Fitting an antibody to a bacterial response regulatory domain

How can an antibody hold a surface where nonpolar side chains, exposed backbone and charges of both signs lie close together? Covering hydrocarbon tends to help, but each polar group taken out of water needs a new partner. The target here is a response regulatory domain-containing protein from the bacterial candidate phyla, and the binder is an antibody Fv. All structures and binding effects below are computed, and would need experiments to confirm them.

Target sequence: MSTNSGQRSRMTTSAQRIPHLADLRGYTILVLEDDPDTLELLRAILNACGARVLLADTTHHARGYLHTLRPDLVVSDLALPSEDGLAFVRWLRGHRDPDVARIPVVAVTAFYEDYPPTRATDFAAYFRKPIPIDGFCRTVADLLRERV

Starting design: VH: EVQLQQSGPELVQPGASVKISCKTSGYNFSYFIMHWVKQSHGKSLEWIGGIQPEFGETSYKQSFKDKATLTVDKSSSTAYMELNSLTSEDSAVYYCATLLPNYWGQGTLVTVSA VL: DILLTQSPAILSVSPGERVSFSCRASQSVGHRLHWFQQRINGSPRLLIEYASFSRSGIPSRFSGSGSGTDFTLTINSVESEDIADYYCQQFYTFPLTFGSGTKLEIK

The predicted pose of the binder on its target:
């Protein structure tokens, strides 16, 4: 098993849910994050809640997943080093398939000055790093329960 | 169950200020933008502004920038809107609401006596 | 600001009739349009999200269609409980804007 583009191993273990956390079993979540330590942290948090996690370290990689898979929710870091932090979500919202265009996106960022929460309609929720594990999973679960 | 419980109706004199509360329960208050919406009698809905409770970051429709002030108290999961320098044109029902997910308060009637 | 034009202002129909509500945006909003129902003395209630997706618990007689600038809300067979005002709302960009509304009356 080798990493795609050399940045992460594709192999992930099945989620082992911690019972006192929110229940994300049966959901697939895409994480867009370029920092490998943060990417692994987000995977671990979401796996602990029972979710299947798809990992992308670039917008190109994230878009690639959507050719064959449809995640239930996207977690996106806005501070990507070589890309406009809104590039992926704008592409997603402009998608011709409305089931894809409406996938909820949760923003995660240490730096929100370039992406003020009240100036973009693209995100369902905003989290400041460092991410609170219980609050994060519960919020993701709340978003997924409210979908049709 | 999610609830957005707004404060009761206000009858105020011109020039006064009013502060409307929106107490929330049943969802994670800190992580979703709270919006405020005005509905004048017999008219459509008008967006006033929004506040992100975790960051405290606000934005306003230009016409409300000097009229409304949005704040939150995270410890009580309560959002507030203060309207200043009230005139008869401010008489309306005011709602607090989230966009995604979509939840609405029951509305607060503000009547400014001429 | 994106202007949403709703027509007609009033729909007056008999129970069981099919009715359609029109919403036209002054510029494309893609699929980022919601439909709300507001009964007398009530808060807005989200019926249709993202132009065409019914909320859980909304009767199947309600449906939405359209994208870009032209949107339609349809009630297949109107019931007396559907007496309300209906609003479209765009969330493509700030400021968020609402249509002027269509009042549904039952004969």
């Amino acid at each position: 098993m080798s990493t795609n583009s050399g940045q992460r191993s594709r192999m992930t273990t099945s989620a082992q849910r911690i019972p006192h956390l929110a229940d994300l079993r049966g959901y697939t979540i895409l994480v867009l994050e370029d920092d490998p330590d943060t990417l692994e942290l987000l995977r671990a948090i979401l796996n602990a809640c029972g979710a299947r996690v798809l990992l992308a370290d670039t917008t190109h990689h994230a878009r690639g997943y959507l050719h064959t898979l449809r995640p239930d929710l996207v977690v996106s870091d806005l501070a990507l080093p070589s890309e406009d932090g809104l590039a992926f979500v704008r592409w997603l919202r402009g998608h011709r398939d409305p089931d894809v265009a409406r996938i909820p996106v949760v923003a995660v960022t240490a730096f929100y000055e370039d992406y003020p929460p009240t100036r973009a309609t693209d995100f369902a929720a905003y989290f400041r790093k460092p991410i609170p594990i219980d609050g994060f999973c519960r919020t993701v679960a709340d978003l997924l329960r409210e979908r049709v | 169950e999610v609830q957005l419980q707004q404060s009761g109706p206000e009858l105020v004199q011109p020039g006064a200020s009013v502060k409307i509360s929106c107490k929330t329960s049943g969802y994670n208050f800190s992580y979703f933008i709270m919006h405020w919406v005005k509905q004048s009698h017999g008219k459509s809905l008008e967006w006033i502004g929004g506040i992100q409770p975790e960051f405290g970051e606000t934005s306003y429709k230009q016409s409300f920038k000097d009229k409304a002030t949005l704040t939150v108290d995270k410890s009580s999961s309560t959002a507030y809107m203060e309207l200043n320098s009230l005139t008869s044109e401010d008489s309306a029902v005011y709602y607090c609401a989230t966009l995604l997910p979509n939840y609405w308060g029951q509305g607060t009637l503000v009547t400014v006596s001429a | 600001d994106i202007l949403l034009t709703q027509s007609p202002a009033i729909l007056s129909v008999s129970p069981g009739e099919r009715v359609s509500f029109s919403c036209r945006a002054s510029q494309s909003v893609g699929h980022r349009l919601h439909w709300f129902q507001q009964r007398i003395n009530g808060s807005p209630r989200l019926l249709i999200e993202y132009a065409s997706f019914s909320r859980s618990g909304i009767p199947s007689r309600f449906s939405g269609s359209g994208s870009g600038t032209d949107f339609t809300l349809t009630i297949n067979s109107v019931e007396s409980e559907d007496i309300a005002d209906y609003y479209c709302q765009q969330f493509y960009t700030f400021p968020l804007t609402f249509g002027s509304g269509t009042k549904l009356e039952i004969k």

Numbering runs sequentially along each chain and follows no antibody scheme. Binder residues are marked heavy or light; all others belong to the target. Each candidate is compared with the working design, the best so far.

If heavy E57D and light H31K go into the binder, is the predicted complex more or less stable? Less stable. In CDR-H2, the shorter aspartate keeps the hydrogen bonds to target Thr118 but no longer reaches Tyr112, while the heavy Thr58 backbone gains a bond to Thr118. The lysine rests against target Pro98, as the histidine does. These modest shifts do not identify which replacement is responsible.

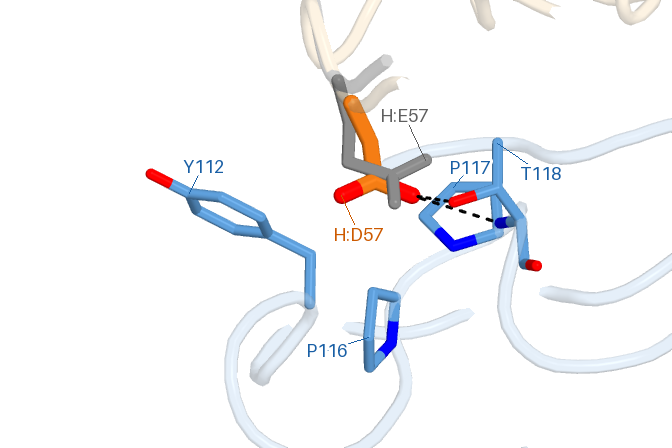
Heavy E57D, with the old side chain gray, the new one orange, and target Tyr112, Pro116, Pro117 and Thr118 blue. Throughout, dashed lines are the polar contacts of just the one model drawn; the description keeps to bonds found in a majority of the models.

Relative to the working design, is the candidate with heavy Y31M and F32V predicted to bind more tightly or more loosely? Much more loosely. In CDR-H1, methionine preserves the tyrosine's backbone bond to target Tyr126 and its contact with Phe127. Valine, however, only grazes Ala124, whereas phenylalanine covers Ala124, Ala125, Thr139 and Leu143. Uncovering that largely nonpolar patch is a plausible cost.

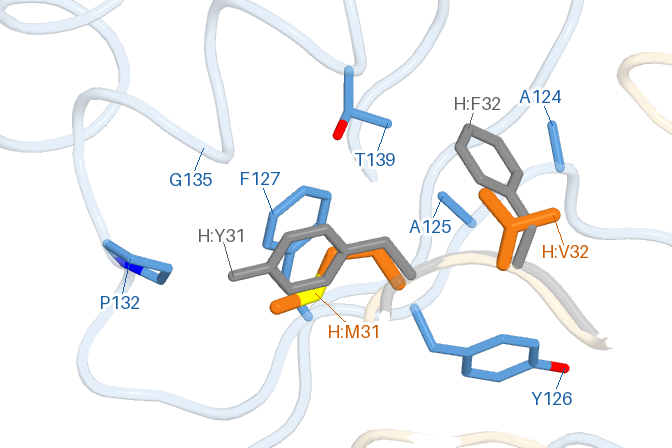
Heavy Y31M and F32V with target Ala124, Ala125, Tyr126, Phe127 and Thr139.

True or false: heavy Y31K and Y103L are expected to cost some binding? True, and the predicted loss is large. Lysine lies against target Phe127 and Thr139 but lacks the backbone bond to Tyr126. In CDR-H3, leucine has no hydroxyl to maintain the tyrosine's hydrogen bond to target Glu146. Either loss could matter.

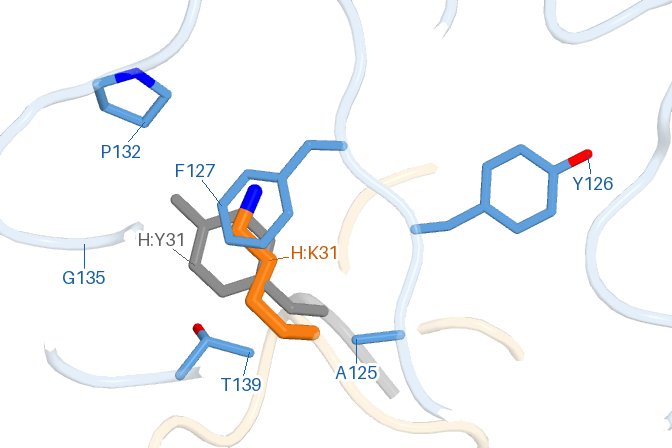
Heavy Y31K with target Tyr126, Phe127 and Thr139.

Would heavy I33F and E54G make the modelled complex more or less stable? Far less stable. Isoleucine sits against target Pro117 and Thr118, while the bulkier phenylalanine meets Ala120 instead. With glycine, the backbone bond to target Arg128 disappears. Heavy Gln52 and heavy Phe55 also leave Pro117, suggesting that added bulk or flexibility unsettles the local fit.

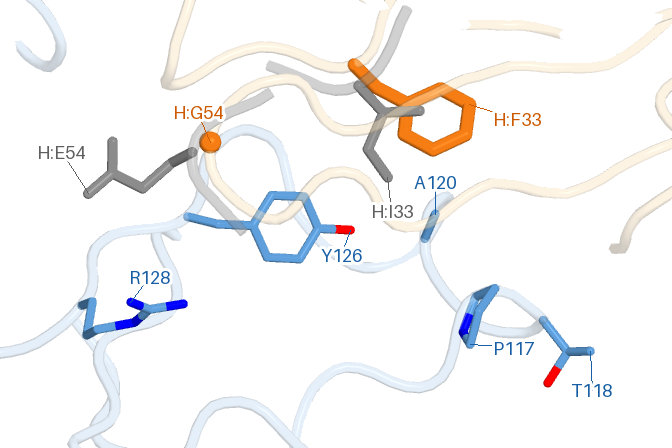
Heavy I33F and E54G with target Pro117, Thr118, Ala120 and Arg128.

Do heavy Y31W and T58I give a tighter or looser predicted binder than the working design? A much looser one. Tryptophan retains the contacts with target Tyr126 and Phe127 and adds Pro132, Gly135 and Thr139; isoleucine, like threonine, only brushes Thr118. These local contacts do not explain the result. Losses elsewhere may contribute: heavy Glu57 no longer nestles against Thr118, light Phe94 leaves Ala120, and light Arg32 loses its bond to Thr121.

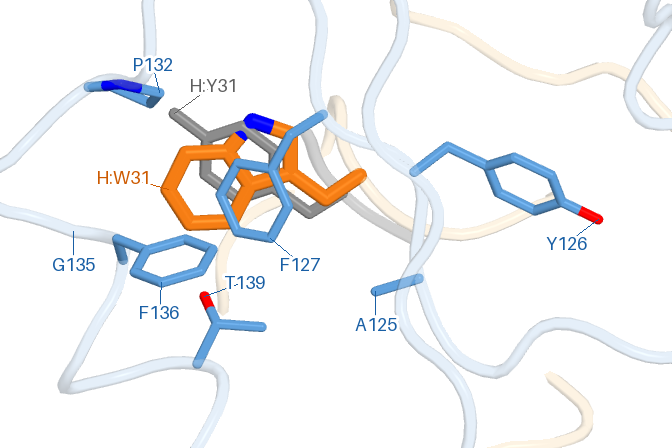
Heavy Y31W with target Tyr126, Phe127, Pro132, Gly135 and Thr139.

True or false: heavy L100R and light F53S would reduce computed binding? True, predicted binding falls. Leucine's contact with target Ala124 gives way to glancing arginine contacts, with no acidic partner for the new charge. Serine hydrogen-bonds to target Arg102 but surrenders the ring's coverage of Pro98 and Asp99. Both trade nonpolar packing for polar groups, perhaps a poor exchange here.

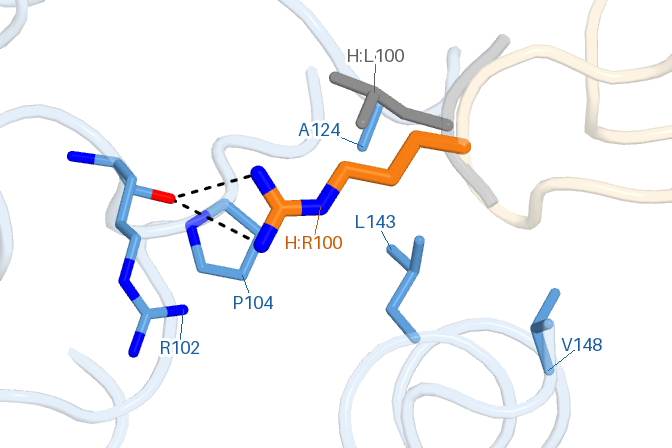
Heavy L100R with target Arg102, Pro104, Ala124 and Leu143.

With heavy I33P and light F94R, is the complex expected to be more or less stable? Much less stable. Proline gives up the isoleucine's contacts with target Pro117 and Thr118. Arginine bonds to the Thr118 backbone but covers only Thr118 and Arg119, where phenylalanine extends over Ala120 and Thr121 too. Both replacements thin the packing on the same target loop, a likely source of the decline.

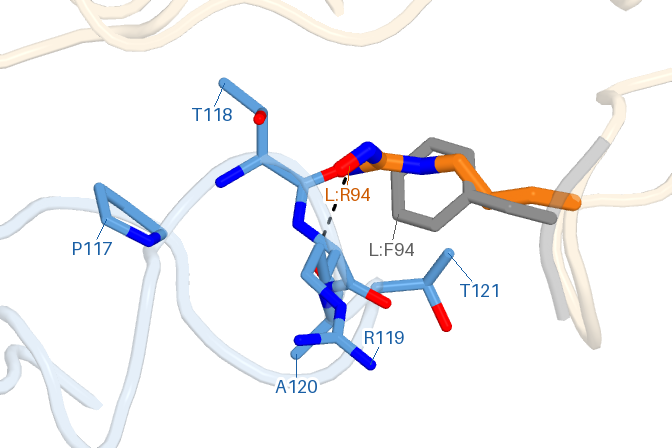
Light F94R with the target loop from Pro117 to Thr121.

Compared with the working design, is predicted binding tighter or looser with heavy N28S and E57D? Tighter, and both are carried forward. Asparagine's hydrogen bonds to target Gly135 and Thr139 give way to a serine that rests on Thr139 and bonds to Asp142 through both backbone and side chain. Aspartate again holds target Thr118, joined by the heavy Thr58 backbone, and heavy Phe55 gains contact with Phe127. Heavy E57D also appears in the first candidate, so its companion replacement seems to matter, though neither is tested alone.

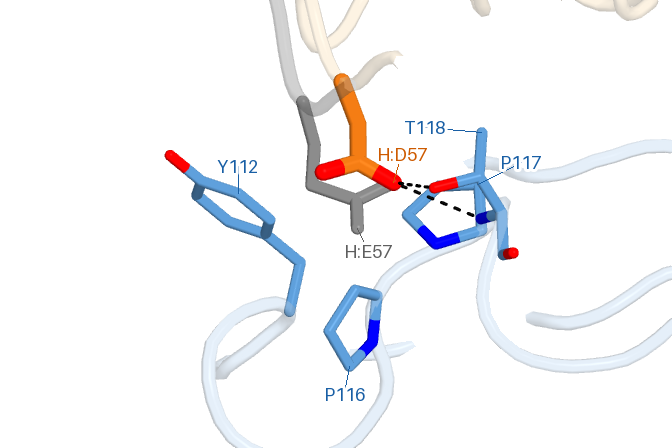
Heavy E57D with target Tyr112, Pro116, Pro117 and Thr118.

True or false: heavy Y27K and light R55Y are predicted to give up some binding? True, computed binding drops. Lysine loses the tyrosine's faint contact with target Asp142. In CDR-L2, the new tyrosine touches and hydrogen-bonds to target Glu146, but being neutral it cannot reproduce arginine's salt bridge. That acid may prefer a charged partner.

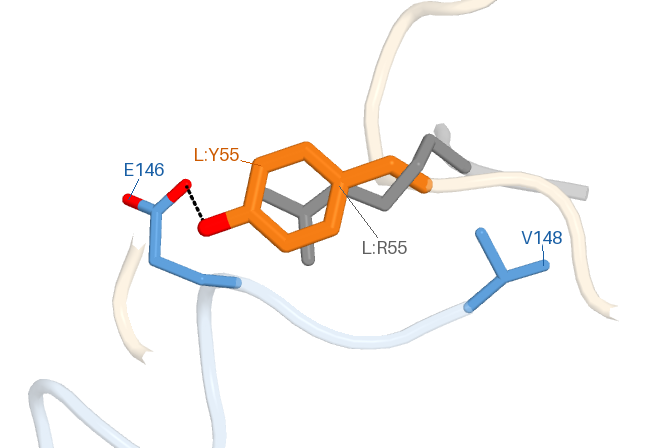
Light R55Y with target Glu146 and Val148.

If the binder takes heavy F32R and light S52R, does modelled stability rise or fall? It falls. Heavy Arg32 keeps target Leu143 but abandons the rest of the ring's patch and pairs with Glu146. Light Arg55 loses its own bridge to that glutamate, so the salt bridge merely changes hands. Light Arg52 reaches target Pro98, which serine does not, but apparently this is too little compensation.

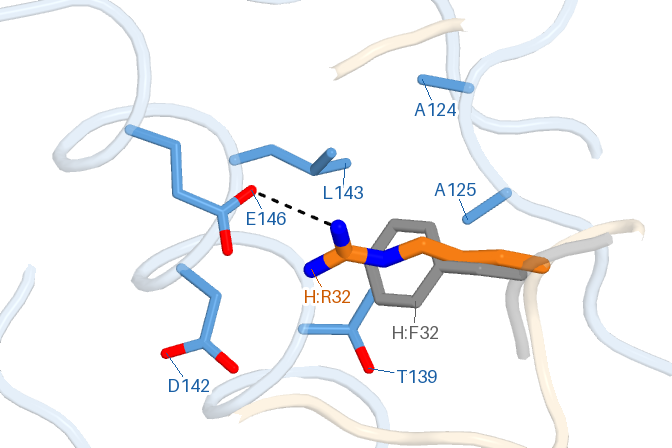
Heavy F32R with target Ala124, Ala125, Thr139, Leu143 and Glu146.

Is the candidate with heavy S59R and light Y92W expected to bind more tightly or more loosely than the working design? More tightly, and it becomes the working design. Where serine simply touches target Thr118, the longer arginine donates hydrogen bonds to the backbone of Thr118 and Arg119. In CDR-L3, tryptophan keeps the backbone bond to target Thr121, adds another to Arg93 and lies against that residue, as broad aromatic rings often do with arginine. Light His31 also gains contacts with Arg96 and Ala101. Together, the gains appear to outweigh losing heavy Tyr31's backbone bond to Tyr126 and light Arg32's salt bridge to Asp122.

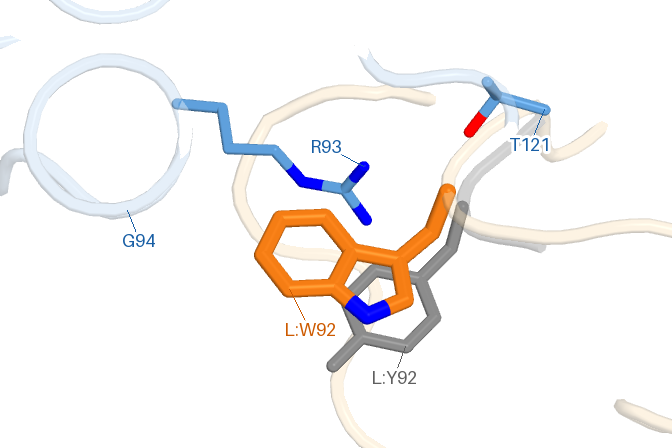
Light Y92W with target Arg93, Gly94 and Thr121.

True or false: light Y50I and F94G would cost predicted affinity? True, by a wide margin. The replacements remove one ring from target Arg102 and another from the Thr118 to Thr121 loop. This candidate cannot be placed reliably on the target, so its contacts are unknown and lost aromatic packing is only a possible explanation.

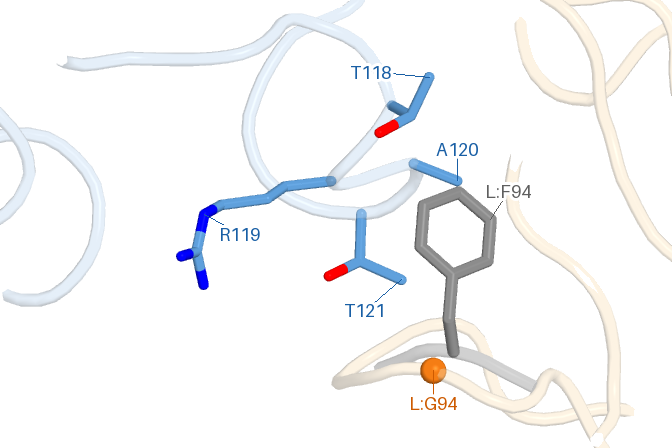
Light F94G with target Thr118, Arg119, Ala120 and Thr121.

Would light W92D and F94V leave the computed complex more or less stable? Far less stable. Aspartate keeps the backbone bond to target Thr121 but loses the tryptophan's contacts with Arg93, despite its complementary charge. Valine only skims the loop that phenylalanine covers. The bond to Tyr126 and the bridge to Asp122 return, yet seemingly cannot make up for the missing rings.

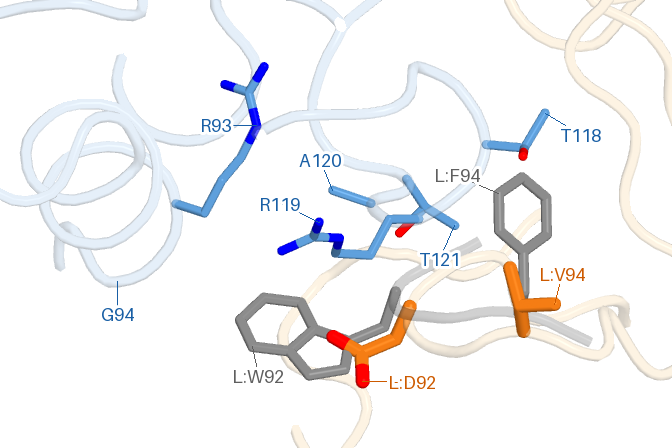
Light W92D and F94V with target Arg93 and Thr118 through Thr121.

Against the working design, do heavy G26K and G50V tighten or loosen modelled binding? They loosen it. Lysine lacks the glycine's backbone bond to target Arg145, and nearby heavy Ser28 and heavy Phe32 lose contacts with Asp142. Valine meets target Thr118 more fully than glycine does. A shift of CDR-H1 along the target helix may outweigh that added contact.

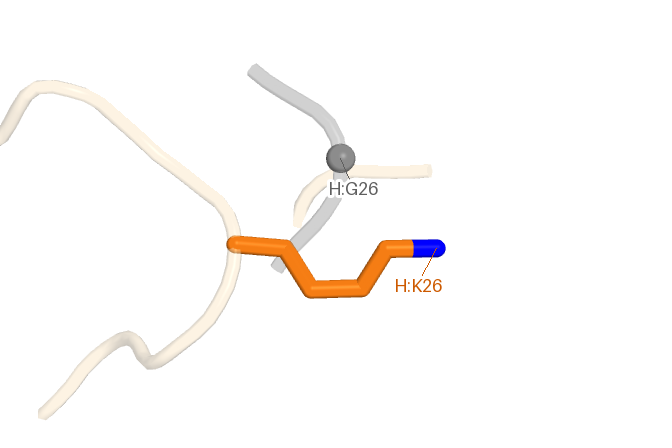
Heavy G26K, with no target residue near enough to be drawn.

True or false: heavy Y31G and light S52N are expected to weaken binding? True, and the predicted drop is steep. Glycine removes the ring that lies over target Phe127, Pro132, Gly135 and Thr139, while the replaced serine has only a marginal contact with Pro98. The missing ring seems the likelier cause, but the modelled arrangement is too uncertain to show new contacts.

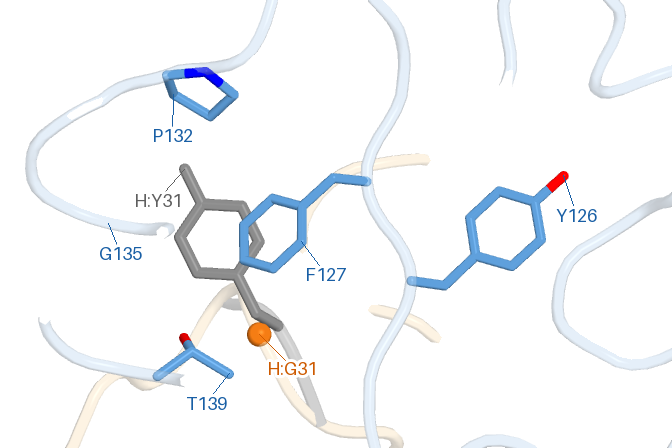
Heavy Y31G with target Phe127, Pro132, Gly135 and Thr139.

The best design overall carries heavy N28S, E57D and S59R with light Y92W. It is predicted to bind far better than the start, and its interface is modelled with confidence.

Final design: VH: EVQLQQSGPELVQPGASVKISCKTSGYSFSYFIMHWVKQSHGKSLEWIGGIQPEFGDTRYKQSFKDKATLTVDKSSSTAYMELNSLTSEDSAVYYCATLLPNYWGQGTLVTVSA VL: DILLTQSPAILSVSPGERVSFSCRASQSVGHRLHWFQQRINGSPRLLIEYASFSRSGIPSRFSGSGSGTDFTLTINSVESEDIADYYCQQFWTFPLTFGSGTKLEIK

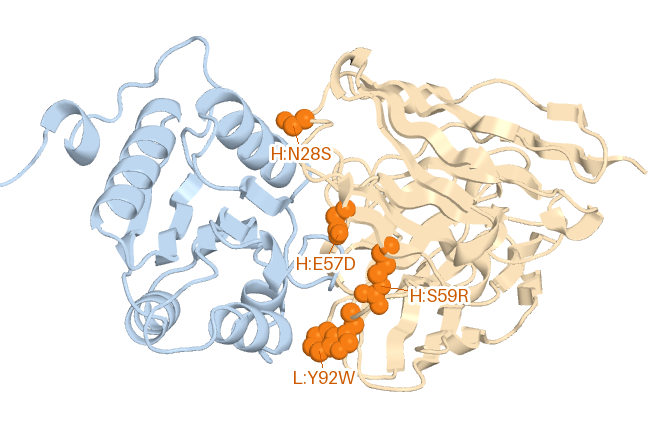
The final complex, with the target pale blue, the binder pale orange and side chains that differ from the start as orange spheres.

The predictions favor aromatic coverage combined with well-placed hydrogen bonds, although paired replacements make each positional preference an inference. Heavy Tyr31 and heavy Phe32 cover the target surface around Phe127, Thr139 and Leu143. Light Phe94 spans Thr118 to Thr121, light Trp92 meets Arg93, and light Tyr50 and light Phe53 lie against Arg102. Among polar groups, the favored set is a small hydroxyl at heavy 28 for Asp142, a short acid at heavy 57 and a long donor at heavy 59 for the Thr118 loop, and a positive charge at light 55 for Glu146.

The predictions also favor keeping glycine at heavy 26 and branched nonpolar side chains at heavy 33 and heavy 100. They argue against trading interface rings for small or charged residues, enlarging heavy Tyr31 merely to add contacts, or sacrificing packing to reach a target charge that already has a partner.